# Mutating a helical minibinder against phasin

The target was a phasin from Alphaproteobacteria: MEIPAAFREIAEKSVSQAKETYERMRSAAEEATDVLEDTYATATKGVSDFGLKLIEAARENTNSAFDFATQLMTIKSLSEAVEVSTAHTRKQYEAITAQSKELTAIAQKAAVDAAEPVKERFGKVFKVP

The starting design was a 71-residue minibinder: SSFQERLREALEEFREAVREARRDGGSRASLRRVVVKAAAAVAIAGEDPDGPELPRVVPEILPAVQDLLSN

This is the structural model for those sequences.
Amino acid sequence: MEIPAAFREIAEKSVSQAKETYERMRSAAEEATDVLEDTYATATKGVSDFGLKLIEAARENTNSAFDFATQLMTIKSLSEAVEVSTAHTRKQYEAITAQSKELTAIAQKAAVDAAEPVKERFGKVFKVP
Amino acid sequence: SSFQERLREALEEFREAVREARRDGGSRASLRRVVVKAAAAVAIAGEDPDGPELPRVVPEILPAVQDLLSN
């Protein structure tokens, strides 16, 4: 099976877009990390830990997308394209599952650590004298 | 209120926080609100860790945050 020139052009365009997205994501993540570190000094540790994990997950997903686009540039056939895409989909499902577990653990801990003041404020709002 | 009602409200508050962050270009305050609302939604979904809601919540939150970071 031959790979048409149009497919190769689309693959090259996809790699270029992924590279631009990767650079923007890296720059934005550094800026957001700085903001969250300042927030750490002024807010609960739990919220800041959750935010930092969100940024890490976003960077991991962007890196994975870039790696996938790069792999597509090396394929020689449509069967290789299917194989690479299937492997990427499996990796992404596993990554999202792991990210969900980590985010849930951090969010649950943050809720427990902050529960007394938050419950007291919610109770006060709903128990207006 | 029920678990599903609480989760629906938390997700709507998250979506509103994201909309606000998009409007103001990602100010420190608006990004903090996005994180707080995301954490609240995930914490509520995690109350039923084997249920169907948790696998839906994180895949909604992550792309919205990724979009904010790449604007």

The site was a largely hydrophobic surface formed by the target's helices. The binder's second helix lay against target Val47, Phe50 and Ala107, with binder Arg28 forming a salt bridge to target Asp38. Its third helix ran past target Ser100, Ala57 and Asn61 to Met25. All structures and binding effects described here were computed, and none was measured.

## Arg32→Ile/Ala39→Phe/Gly46→His

The variant Arg32→Ile/Ala39→Phe/Gly46→His was predicted to bind far worse than the starting design. Binder Ala39 had rested against target Phe50, while binder Arg32 and Gly46 only grazed the surface. An added aromatic ring may have crowded Phe50, but no reliable binding geometry emerged to show which mutation mattered.

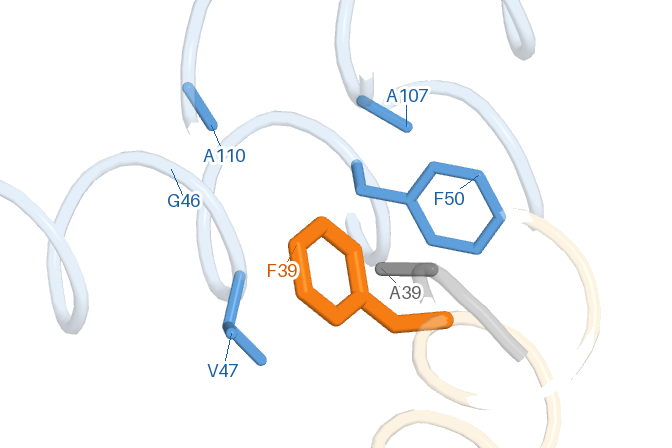
Ala39→Phe near target Val47, Phe50 and Ala107, with the old side chain gray, the new one orange and target residues blue. In every panel, a dashed line is a polar contact in that particular model; only those that persist from model to model count as bonds in the text.

## Ala38→Leu/Ala43→Val

Predicted binding was also far worse with Ala38→Leu/Ala43→Val, and the binder could not be placed with confidence. The alanines had packed against target Phe50 and Ala107, respectively. Small side chains let helices approach closely, so the branched replacements may have held them apart.

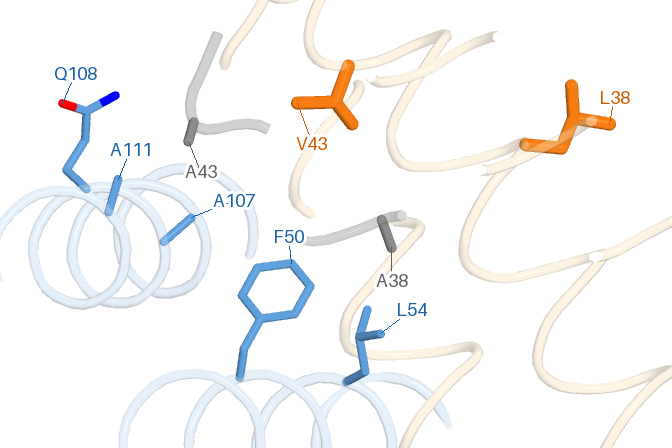
Ala38→Leu/Ala43→Val overlaid on the earlier pose, beside target Phe50, Leu54 and Ala107.

## Pro59→Ser

With Pro59→Ser, the design was predicted to bind better and became the running best. Both residues only brushed target Ile96, but binder Val42 gained packing against target Leu103. Proline lacks the backbone NH needed for helical hydrogen bonding, so serine may have let the third helix settle more favorably.

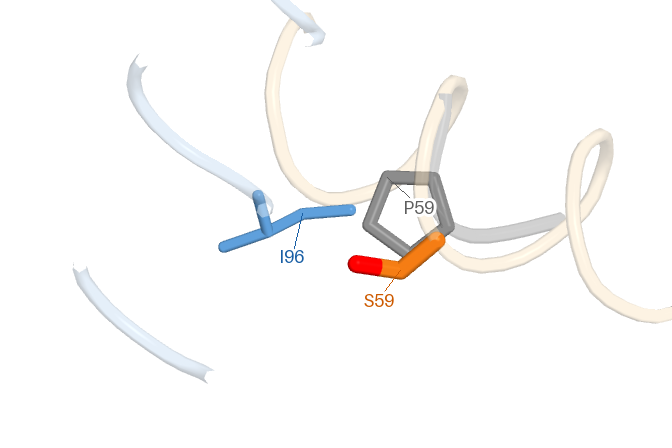
Pro59→Ser beside target Ile96.

## Arg28→Leu

Arg28→Leu was predicted to bind worse and was dropped. The arginine had packed against target Val35, whereas leucine made no consistent contact. Arginine's reach and positive charge probably suited this patch, which also contained the acidic target residue Asp38.

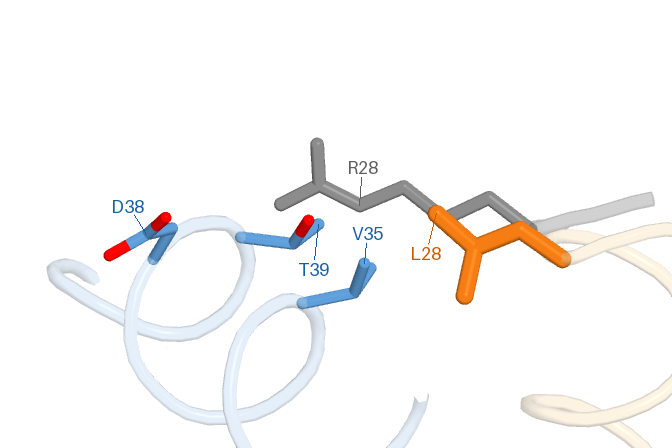
Arg28→Leu near target Val35, Asp38 and Thr39.

## Arg32→Gly/Ala39→Met/Pro55→Phe

The combination Arg32→Gly/Ala39→Met/Pro55→Phe was predicted to bind better, and all three mutations were carried forward. Binder Met39 kept the contact with target Phe50 and extended to Gly46, Val47 and Ala107. Where binder Pro55 had skimmed target Ser100, phenylalanine packed against target Tyr93 and Ile96, suitable partners for a nonpolar ring. Binder position 32 had no stable contact before or after. The added packing may have helped, although the individual effects were not separated.

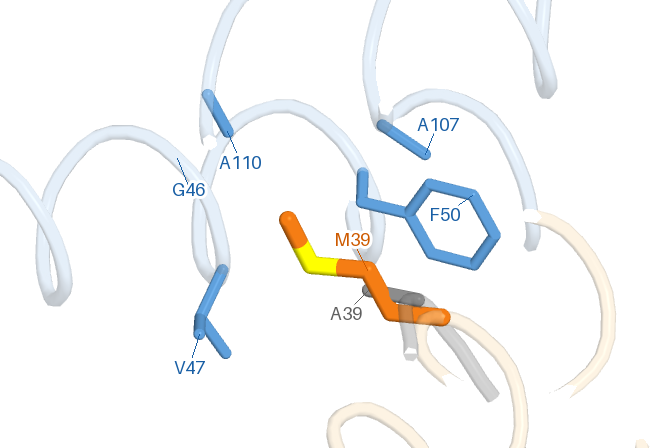
Ala39→Met among target Gly46, Val47, Phe50 and Ala107.

## Ala38→Arg/Ala43→Thr/Leu62→Ile

Introducing Ala38→Arg/Ala43→Thr/Leu62→Ile made predicted binding far worse and left no dependable model of the complex. Binder Ala38 had lightly touched target Phe50 and Leu54, binder Ala43 had grazed target Ala107, and binder Leu62 had packed against target Ala57. A large, charged residue beside hydrophobic side chains was one plausible cause. Threonine and isoleucine are also β-branched and favor helices less than the residues they replaced.

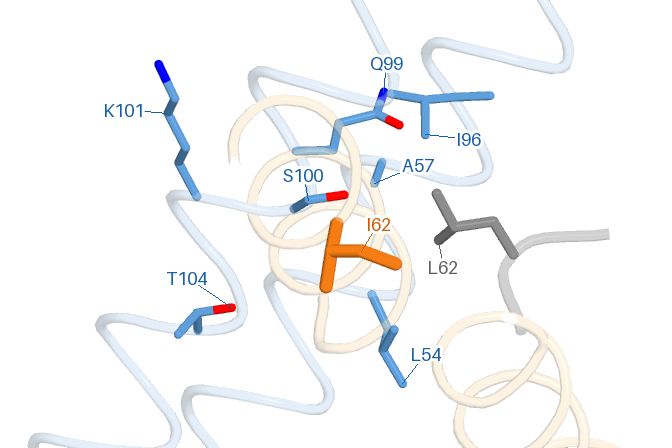
Leu62→Ile overlaid on the earlier pose, near target Leu54, Ala57 and Gln99.

## Met39→Ile/Phe55→Pro

The Met39→Ile/Phe55→Pro variant was predicted to bind far worse. Isoleucine retained methionine's contacts except that with target Gly46, while proline gave up the packing against target Tyr93 and Ile96, only skimming Ile96 and Ser100. Binder Leu62 gained a contact with target Leu54. Losing the aromatic ring seemed the likelier cause, though β-branching at binder position 39 could have contributed.

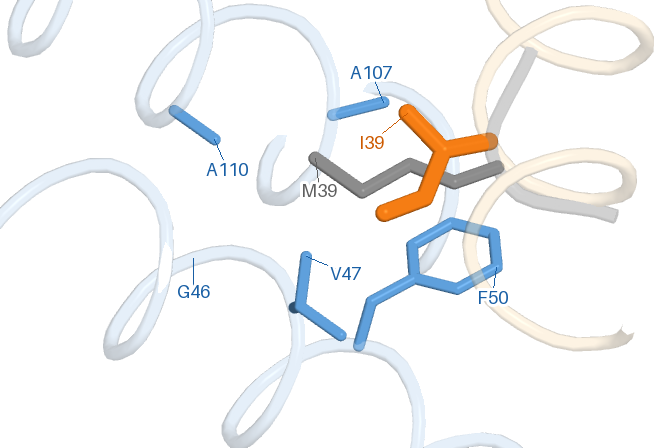
Met39→Ile beside target Gly46, Val47, Phe50 and Ala107.

## Val36→Ala/Phe55→Tyr/Val65→Ile

Val36→Ala/Phe55→Tyr/Val65→Ile left predicted binding about the same, so the running best stood. Tyrosine preserved the ring's packing against target Tyr93 and Ile96. Alanine lost contact with target Val47, while isoleucine packed more fully against target Leu54 and binder Val35 gained target Phe50. These changes may have offset one another, or each may have mattered little.

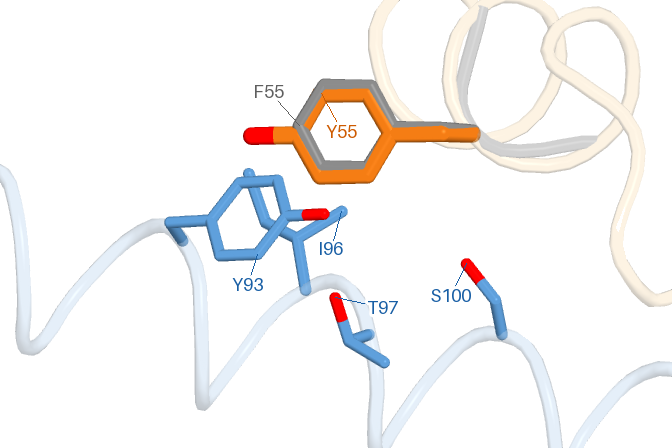
Phe55→Tyr near target Tyr93 and Ile96, with the old binder overlaid on the new pose.

## Met39→Ile/Val42→Trp/Phe55→Met

Far worse binding was predicted for Met39→Ile/Val42→Trp/Phe55→Met, whose placement on the target was uncertain. Binder Val42 had fitted among target Phe50, Leu103 and Thr104, where tryptophan was perhaps too large. The other mutations also altered residues packed against target Phe50 and Tyr93, so the cause remained ambiguous.

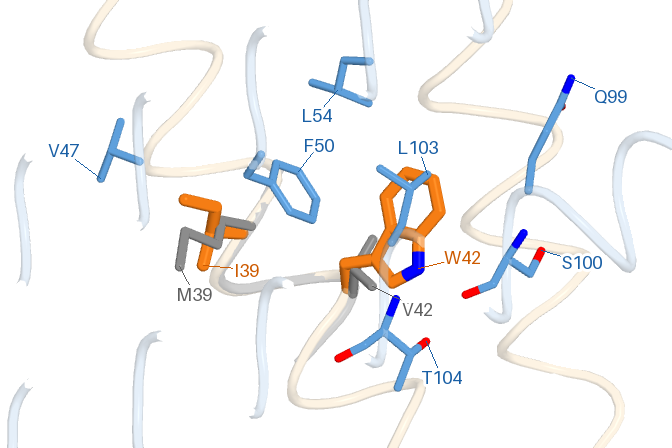
Val42→Trp and Met39→Ile overlaid on the earlier pose, near target Val47, Phe50 and Leu103.

## Ala38→Val/Leu54→Phe/Phe55→Leu

Ala38→Val/Leu54→Phe/Phe55→Leu was predicted to bind far worse, with no trustworthy bound structure. Binder Ala38 had sat close to target Phe50, and binder Leu54 against target Ser100. Enlarging either may have disturbed the fit, as may removing the binder's ring from target Tyr93 and Ile96.

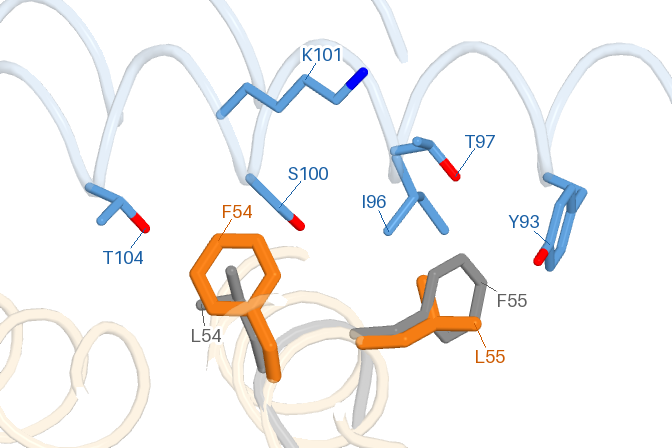
Leu54→Phe and Phe55→Leu overlaid on the earlier pose, near target Tyr93, Ile96 and Ser100.

## Met39→Tyr/Phe55→Val/Gln66→Leu

For Met39→Tyr/Phe55→Val/Gln66→Leu, the prediction was again far worse binding, and the new contacts could not be established. Binder Gln66 had packed against target Ala58 and formed a hydrogen bond to target Thr62, which a leucine side chain cannot do. Tyrosine may also have crowded target Phe50, and valine was probably too short to reach target Tyr93.

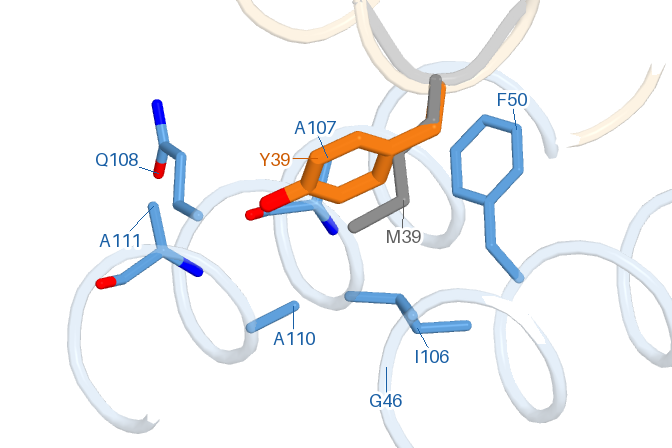
Met39→Tyr overlaid on the earlier pose, near target Gly46, Phe50 and Ala107.

## Val42→Phe/Ala43→Leu

The pair Val42→Phe/Ala43→Leu was predicted to bind far worse. Leucine packed against target Ala107 and Gln108, where alanine had only brushed Ala107. Phenylalanine kept target Phe50 and Leu103 but lost Thr104, and binder Val58 lost its contact with target Leu103. The extra bulk may have loosened neighboring packing.

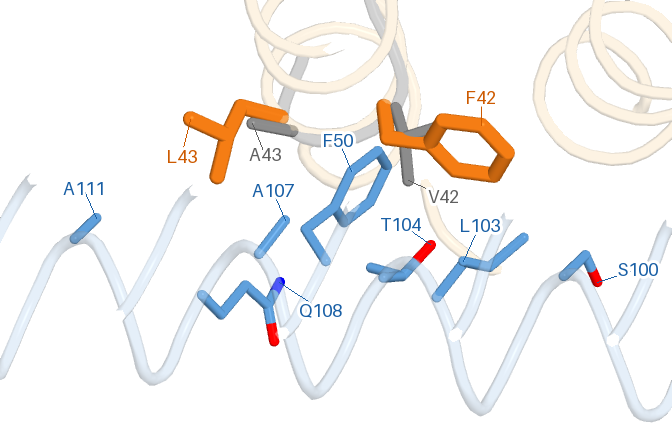
Val42→Phe/Ala43→Leu among target Phe50, Leu103, Thr104, Ala107 and Gln108.

## Met39→Ala/Pro63→Asn

Met39→Ala/Pro63→Asn was predicted to bind better and became the running best. Of methionine's target partners, alanine kept only Phe50, and neither residue at binder position 63 made a lasting contact. Elsewhere, binder Ala38 gained packing against target Phe50, binder Ile61 met target Leu54, and the backbone of binder Ala43 hydrogen-bonded to target Gln108, although binder Val58 lost target Leu103.

A smaller side chain, the removal of a helical proline, or both may have improved the seating of the helices. Methionine's dispensability also suggested that binder Phe55 had mattered more in the earlier gain.

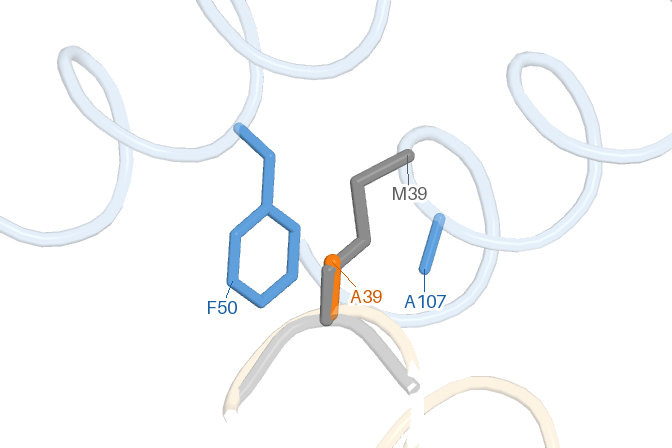
Met39→Ala near target Phe50 and Ala107, with the old binder overlaid on the new pose.

## Arg28→Gln/Ala38→Glu

Predicted binding became far worse with Arg28→Gln/Ala38→Glu, and no convincing complex was obtained. Binder Arg28 had packed against target Val35 and formed a salt bridge with target Asp38, an interaction unavailable to neutral glutamine. Glutamate replaced an alanine that lay against target Phe50, where burying a charge would probably be costly.

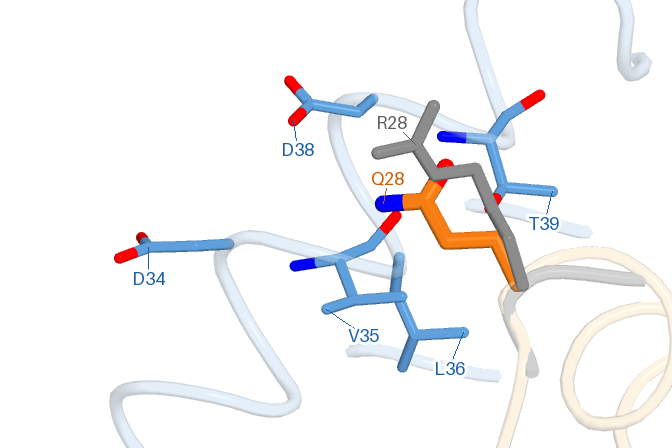
Arg28→Gln overlaid on the earlier pose, near target Asp34, Val35 and Asp38.

## Ala39→Lys/Leu69→Glu

The variant Ala39→Lys/Leu69→Glu was predicted to bind far worse. Lysine reached beyond target Phe50 to Gly46, Val47 and Ala107, while glutamate exchanged target Met25 and Ala28 for Thr21. The binder shifted, and its Gln66 lost both packing against target Met25 and Ala58 and a hydrogen bond to target Asn61. Either new charge may have been poorly suited to its nonpolar patch.

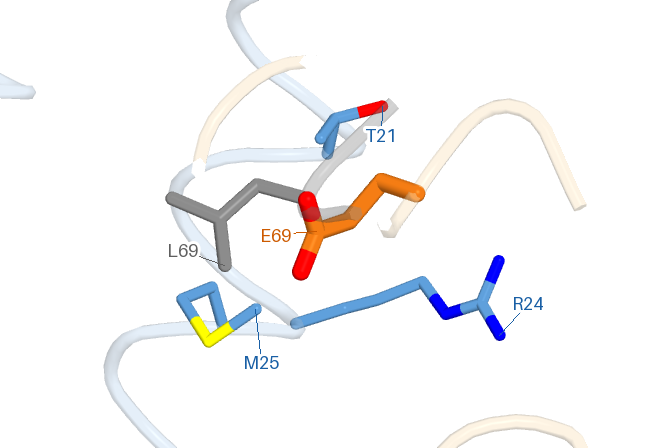
Leu69→Glu near target Thr21, Arg24 and Met25, with the old binder overlaid on the new pose.

## Leu62→Phe

Worse binding was predicted for Leu62→Phe. The ring kept leucine's contacts with target Leu54 and Ala57 and added Gln99 and Leu103. However, binder Gln66, one helical turn away, lost target Met25, Ala58 and Asn61. The larger residue apparently gained local contact at its neighbor's expense.

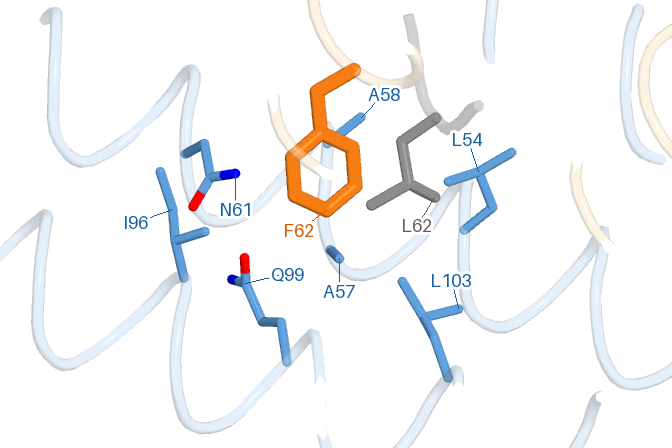
Leu62→Phe among target Leu54, Ala57, Gln99 and Leu103.

## The resulting design

The best design carried Arg32→Gly/Pro55→Phe/Pro59→Ser/Pro63→Asn: SSFQERLREALEEFREAVREARRDGGSRASLGRVVVKAAAAVAIAGEDPDGPELFRVVSEILNAVQDLLSN

It was predicted to bind far better than the starting design, with a confidently modelled interface.

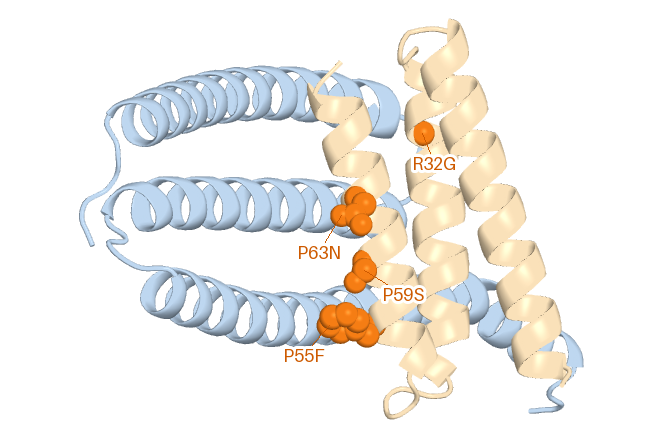
The final complex, with the target pale blue, the binder pale orange and the side chains that differ from the start as orange spheres.

## What this target wants from a binder

On the binder's second helix, the predictions favor compact nonpolar residues: Val35 against target Gly51, and Ala38, Ala39, Val42 and Ala43 around target Phe50 and Ala107. They also favor binder Arg28, which reaches target Val35 and Asp38.

On the third helix, they favor an aromatic ring at position 55 against target Tyr93 and Ile96, and replacement of proline at 59 and possibly 63. Aliphatic binder residues Ile61, Leu62 and Val65 cover target Leu54. Binder Gln66 supplies a hydrogen bond to target Asn61, and binder Leu69 covers target Met25 and Ala28.

The predictions discourage added bulk at binder positions 38, 42, 43 and 62, charge at 38, 39 and 69, and aromatic rings at 39, although flexible methionine was tolerated there. Apart from Leu62→Phe, these warnings rest on combined mutations and are therefore less certain for any single position.